# Refining a nanobody against a Knr4/Smi1-like domain-containing protein

The target is a Knr4/Smi1-like domain-containing protein.

Target sequence: MEDVIEKLRELNEPVPVPLELPEEELLVEIEEELLIGIPAEFREFLLLVSDVVYGRLEPVTVTDPHSHTYLPEVAATAWDLGVPRELIPLCEDDGSYYCVAEDGEVVLWADGDLTDESWDSVWVWARDVWLES

Starting nanobody, numbered sequentially along the chain: QVQLQESGGGVVGPGGSLRLACAFSGRIDIINRLAWFRQTPGEERDFVAAISGKDGSTSYGDFVEGRFTITRDNAKNTVNLQMNFLKPEDTADYYCAARVRETPFKSQVYWGQGTQVTVSS

Predicted structure:
Amino acid sequence: MEDVIEKLRELNEPVPVPLELPEEELLVEIEEELLIGIPAEFREFLLLVSDVVYGRLEPVTVTDPHSHTYLPEVAATAWDLGVPRELIPLCEDDGSYYCVAEDGEVVLWADGDLTDESWDSVWVWARDVWLES
Amino acid sequence: QVQLQESGGGVVGPGGSLRLACAFSGRIDIINRLAWFRQTPGEERDFVAAISGKDGSTSYGDFVEGRFTITRDNAKNTVNLQMNFLKPEDTADYYCAARVRETPFKSQVYWGQGTQVTVSS
Repeated sequence: MEDVIEKLRELNEPVPVPLELPEEELLVEIEEELLIGIPAEFREFLLLVSDVVYGRLEPVTVTDPHSHTYLPEVAATAWDLGVPRELIPLCEDDGSYYCVAEDGEVVLWADGDLTDESWDSVWVWARDVWLES
Repeated sequence: QVQLQESGGGVVGPGGSLRLACAFSGRIDIINRLAWFRQTPGEERDFVAAISGKDGSTSYGDFVEGRFTITRDNAKNTVNLQMNFLKPEDTADYYCAARVRETPFKSQVYWGQGTQVTVSS
């Protein structure tokens, strides 16, 4: 976990309008808006690295309701497309969705179905997918 | 357009059980998700459990650890929370909530008034 966070902070790309990290209260507001529970490691991910811009992939964010990465909007779209409601989108990728399951596992939904690909946590996903994008 | 009324709170000893109920009325055909949250004084609300309106899929907060079960009774228009093996840490106000689509372009969440659960020796 710490190695991934340090790497993401190091590789964070400069952008004209930097993203911001949320406070815990904002995550509670998101949970209340969607009636979801954000798993603990995903909560840590959002609190610690959701302001990072790196590579091809753009994981969800929570601080700007007008962003194309805004979690409530990404989730609404994913769920309308058929992603199971118990899964929380982590990252959209060309019509596919990496999603966080209740137990913190990340799974891939593609072509209308869950695939058999999985990662044990958002941190494993960040190491093996996001940082390699 | 949706009203929610919780019941079933009370005082029990550690290891005991309670069953909370939430009766919902009004435009119930537009409810797409029902949930329970809890709140202790001075803290933010914690997610407890949710059930989706169409497929009945459920999810639970981490602290539940298999002790609580959310169910929906469509005939009675209630959502229930069976709470087993209660701990003092479960002491809180418990709130029922419903997420609805009020128009094709708007979703909204309605909350109940809450019911107190106290777990004490």

All structures and outcomes here come from computational prediction, and none has been measured in an experiment.

## Round 1: N32→K + V109→I

N32→K + V109→I is predicted to be severely damaging. In the starting nanobody, N32 in CDR1 only grazes target R85, while V109 in CDR3 rests against target L35. The variant cannot be placed reliably on the target. Lysine may be repelled by that arginine, or isoleucine may crowd the leucine, but their effects cannot be separated. The starting design remains the current lead.

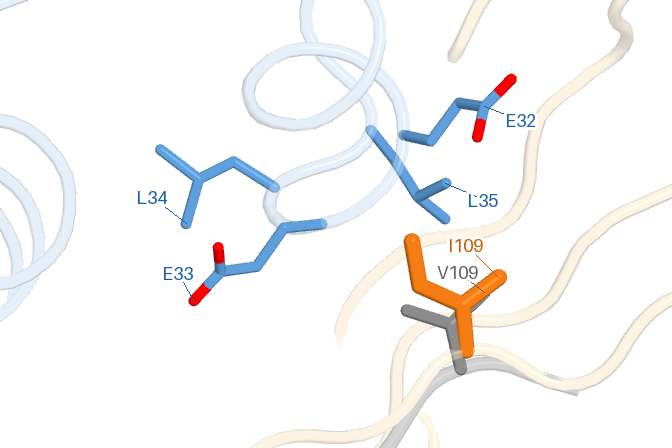
V109→I is overlaid on the earlier pose near target E32, E33, L34 and L35, with the old side chain gray, the new one orange and target residues blue. In every panel, a dashed line is a polar contact in that particular model; some don't hold up in repeat predictions, and the text doesn't count them.

## Round 2: G53→F

With G53→F in CDR2, the nanobody ranks worse. Neither residue makes lasting contact with the target, but binder R33 moves its hydrogen bond from the backbone of target L35 to that of target R85. The added ring may act indirectly by disturbing the neighboring loops, and it is not kept.

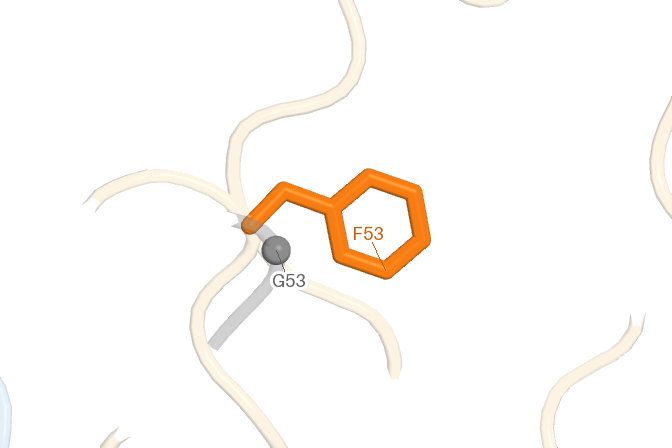
G53→F is shown, with no target residue near enough to draw.

## Round 3: N32→Q + A35→P

Predicted affinity decreases sharply with N32→Q + A35→P. Binder N32 lies at the edge of the interface, whereas A35, at the end of CDR1, sits against target L35. No dependable complex emerges for the variant. Proline lacks a backbone NH and could distort the strand here, although the glutamine may also contribute. Both are dropped.

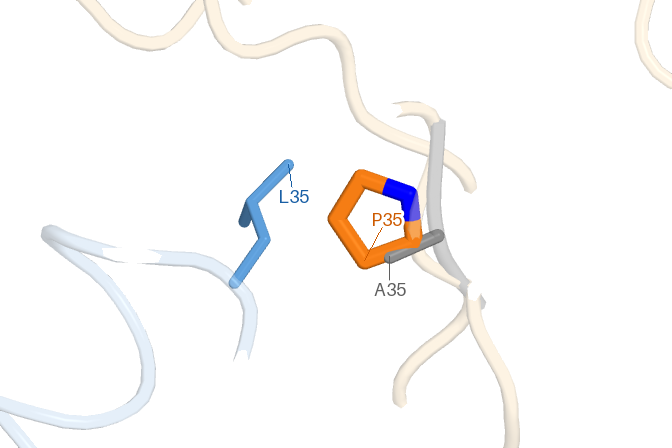
A35→P is overlaid on the earlier pose beside target L35.

## Round 4: A35→Y + A97→W

A35→Y + A97→W ranks far worse than the current lead. Both binder alanines, in CDR1 and CDR3 respectively, touch target L35, and with the aromatics in place the binding mode becomes uncertain. A likely explanation is that the small side chains leave a hollow for the leucine, which large rings would fill. The alanines stay.

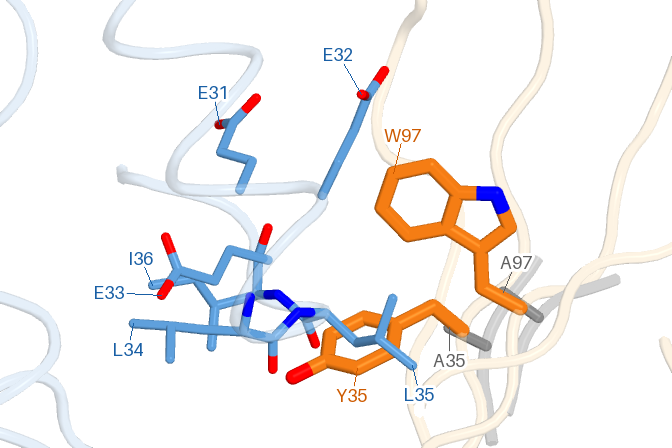
A35→Y + A97→W is overlaid on the earlier pose near target E31 through I36.

## Round 5: R33→V

R33→V in CDR1 is predicted to be advantageous. The arginine lies against target L35 and hydrogen-bonds to its backbone; valine gives up the bond but keeps the nonpolar contact. Binder framework residue F47 now also reaches L35, and binder D55 is no longer close to the similarly charged target E86.

A compact hydrophobic side chain may let the leucine settle in more snugly, which would outweigh a lost hydrogen bond. This variant becomes the current lead.

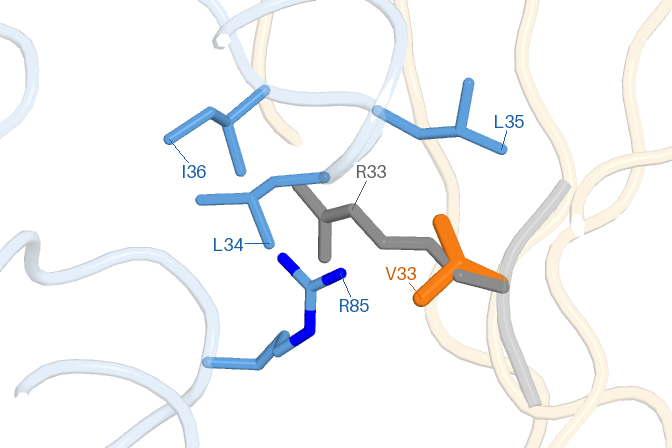
R33→V is shown with target L34, L35, I36 and R85.

## Round 6: V33→F + S57→N

The nanobody carrying V33→F + S57→N is predicted to bind much worse. Where binder V33 touches target L35, phenylalanine lies against target R85 instead. In CDR2, N57 preserves serine's hydrogen bond to target E86 and packs against that residue too.

Elsewhere, binder S59 gains contact with target E102, binder V109 loses target E33, and binder R99 moves away from the like charge of R85. Giving up contact with L35 plausibly costs more than these peripheral gains return, though neither substitution is tested alone. The current lead stands.

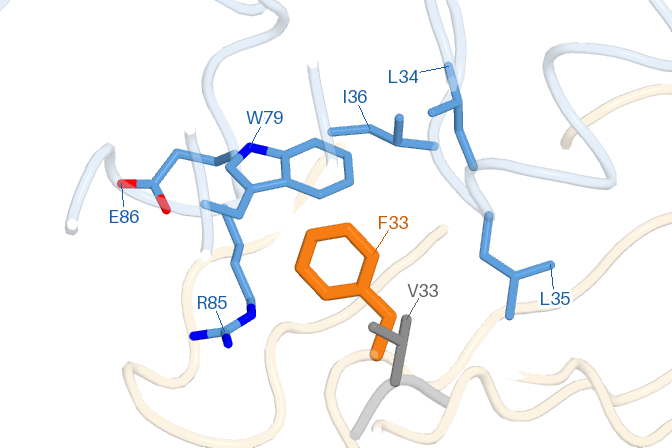
V33→F is shown with target L34, L35, I36, W79, R85 and E86.

## Round 7: A97→M

On its own, A97→M is predicted to be highly damaging. The CDR3 alanine contacts target L35, and methionine leaves the nanobody without a credible docked position. Even a flexible hydrophobic side chain seems too large here, so alanine is retained.

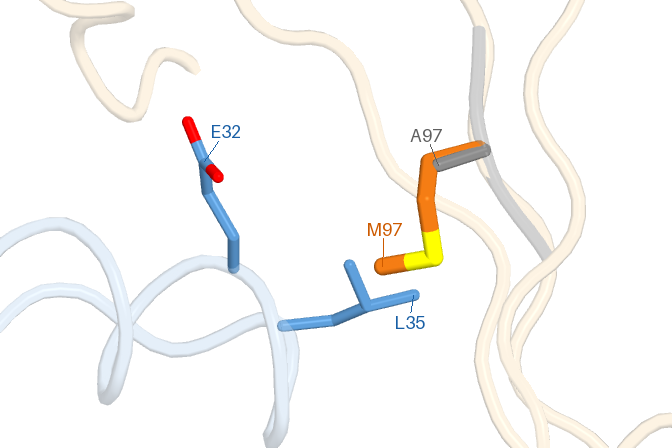
A97→M is overlaid on the earlier pose near target E32 and L35.

## Round 8: S57→Y + V109→L

S57→Y + V109→L brings a large decrease in predicted affinity. In the current lead, binder S57 hydrogen-bonds to target E86, and binder V109 touches target E33 and L35. The variant's placement is too uncertain to show what replaces these contacts. Tyrosine may be too long to reproduce serine's bond, and leucine changes the shape presented to L35. Neither is carried forward.

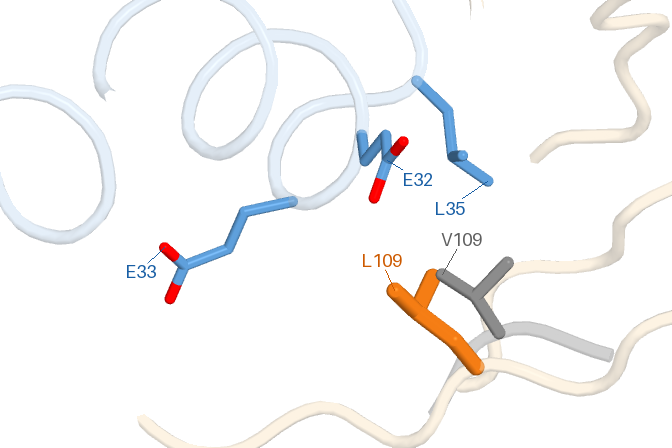
V109→L is shown with target E32, E33 and L35.

## Round 9: A35→F

A35→F ranks far below the current lead. The binder alanine's contact with target L35 gives way to an unresolved binding mode. This substitution stands alone, so it strengthens the inference from round 4 that an aromatic ring here takes space the leucine needs. Alanine stays.

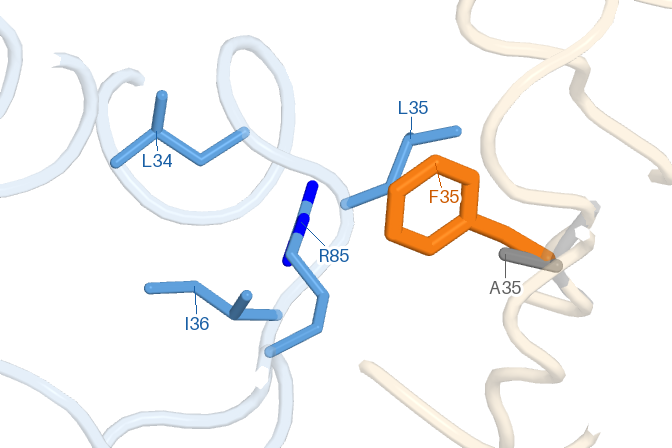
A35→F is overlaid on the earlier pose near target L34, L35, I36 and R85.

## Round 10: V109→H

Predicted affinity falls steeply with V109→H. Binder V109 lies against target E33 and L35, while the histidine variant has no trustworthy pose. A larger, polar ring is probably a poor partner for the leucine, and the current lead keeps its valine.

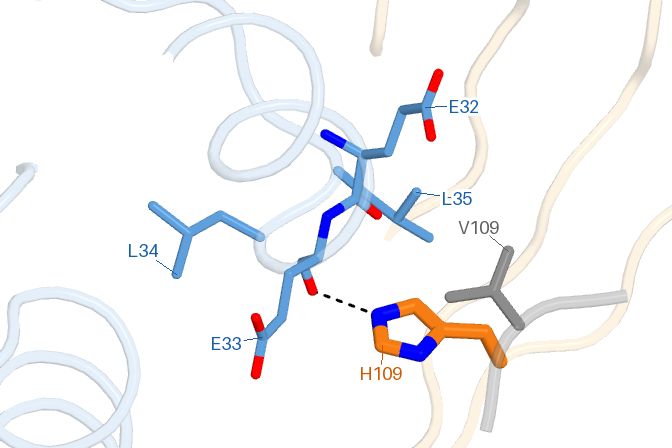
V109→H is shown with target E32, E33, L34 and L35.

## Round 11: I28→P + N32→S

With I28→P + N32→S, the nanobody is predicted to bind better. Neither CDR1 position contacts the target consistently, before or after, although binder V33 now also touches target R85. Proline might stiffen the loop, or serine might ease its fit, but the contacts do not settle the cause. Both substitutions enter the current lead.

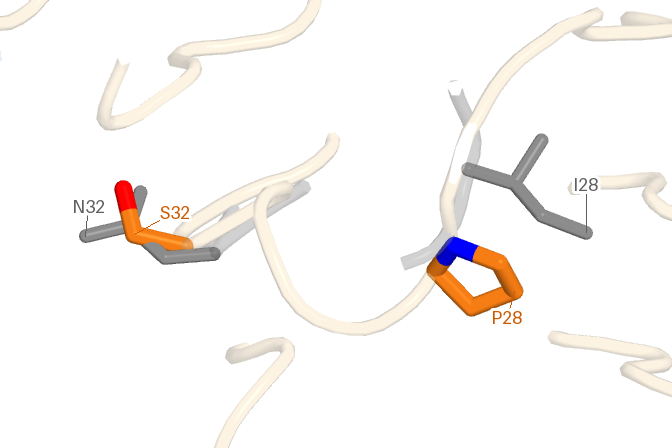
I28→P + N32→S is shown, with no target residue within drawing range.

## Round 12: A97→I + R101→I

A97→I + R101→I is predicted to be strongly damaging. In the current lead's CDR3, A97 touches target L35 and R101 forms a salt bridge with target D80. The variant yields no convincing complex. Crowding at position 97 would agree with round 7, but isoleucine at 101 also removes the charge needed for the bridge. The pair is discarded.

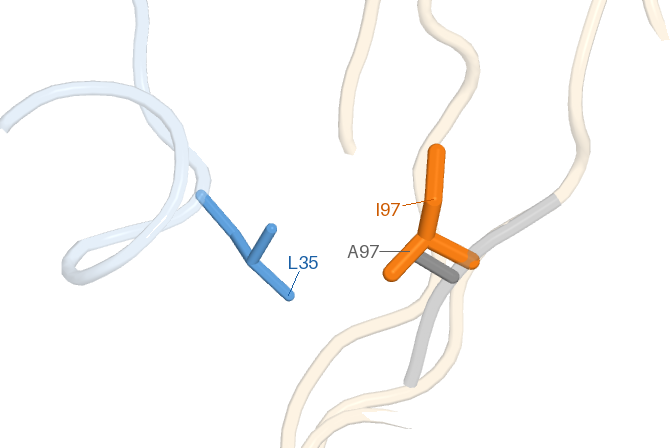
A97→I is shown beside target L35.

## Round 13: S57→H + S59→N

The CDR2 pair S57→H + S59→N ranks worse. Binder H57 keeps the hydrogen bond to target E86 and adds packing against it. Binder S59 only brushes target E102, and asparagine extends this faint contact to target I36 and G37. Meanwhile, binder V109 loses touch with target E33. Larger side chains here may nudge the nanobody out of position, and both serines are kept.

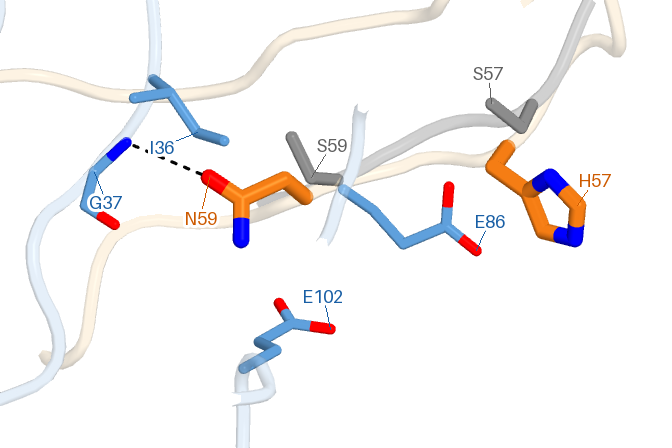
S57→H + S59→N is shown with target I36, G37, E86 and E102.

## Round 14: R99→M + R101→A

Predicted affinity increases with R99→M + R101→A in CDR3. Binder R99 packs against target L34 and L35 and hydrogen-bonds to the backbone of target E33, but its positive charge sits near target R85. Methionine retains the leucine contacts while shedding both the bond and the charge.

Binder A101 gives up the salt bridge to target D80 and has no stable contact. Binder V33 also loses target R85, and binder V109 loses target E33. Relief from repulsion may outweigh these losses, though the credit cannot be divided between the substitutions. Both join the current lead.

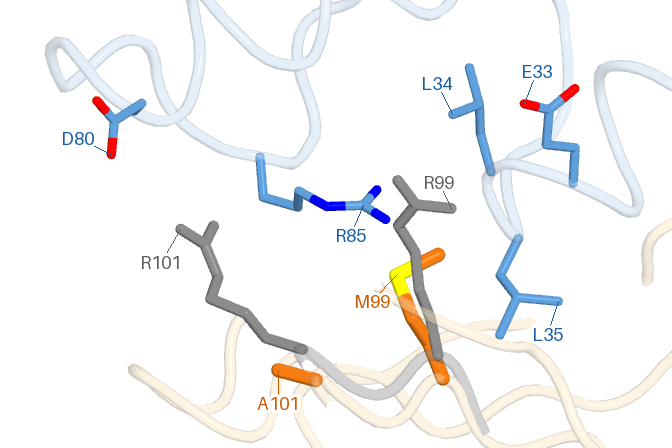
R99→M + R101→A is shown with target E33, L34, L35, D80 and R85.

## Round 15: V33→T + V109→L

V33→T + V109→L is predicted to bind worse. Both binder positions still touch target L35. Threonine adds packing and a hydrogen bond with target R85, which binder S52 now contacts as well.

However, binder M99 loses target L34 and L35, and binder E44 no longer packs against target E25. The new hydrogen bond may be poor compensation for lost hydrophobic contact, whichever substitution causes the shift. The current lead is unchanged.

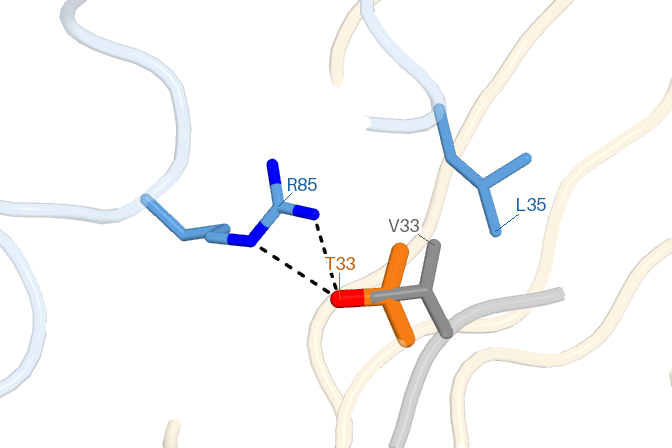
V33→T is shown with target L35 and R85.

## What this target wants from a binder

The best design comes from round 14, carries I28→P + N32→S + R33→V + R99→M + R101→A, and ranks far better than the start, with a confidently modelled interface.

Final sequence: QVQLQESGGGVVGPGGSLRLACAFSGRPDIISVLAWFRQTPGEERDFVAAISGKDGSTSYGDFVEGRFTITRDNAKNTVNLQMNFLKPEDTADYYCAAMVAETPFKSQVYWGQGTQVTVSS

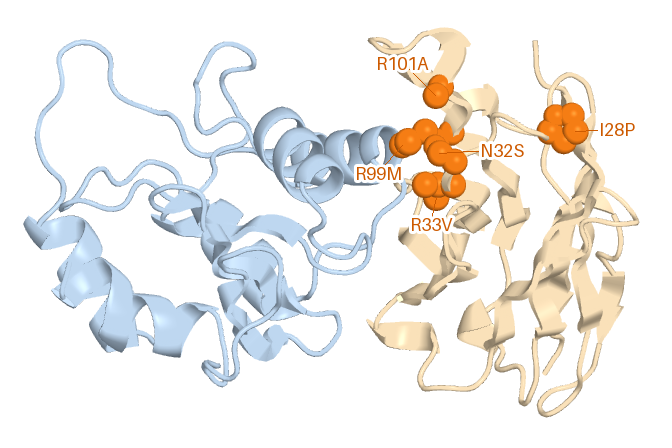
The whole final complex is shown with the target pale blue, the binder pale orange and side chains that differ from the start as orange spheres.

The predictions favor a fitted hydrophobic pocket around target L35. On the binder, this means small alanines at 35 and 97, compact valines at 33 and 109, and an uncharged methionine at 99 that also reaches target L34. The framework aromatics F37, F47 and W111 complete the pocket and extend over target E31, E32, I36 and G37.

Around it, binder Y60 makes a backbone hydrogen bond with target E102, binder D62 bonds to the backbone of target A40, and binder R45 lies against target E32. Binder E44 touches target V28 and E25 despite sharing the latter's charge. None of these framework positions is varied, so their best side chains remain unknown.

The predictions argue against bulk at binder positions 35 and 97, histidine at 109, an aromatic at 53 and, less certainly, positive charge near target R85. Every design that replaces V109 or enlarges S57 ranks worse, though most contain another substitution. Overall, they favor close nonpolar packing around target L35, even at the price of a hydrogen bond or salt bridge.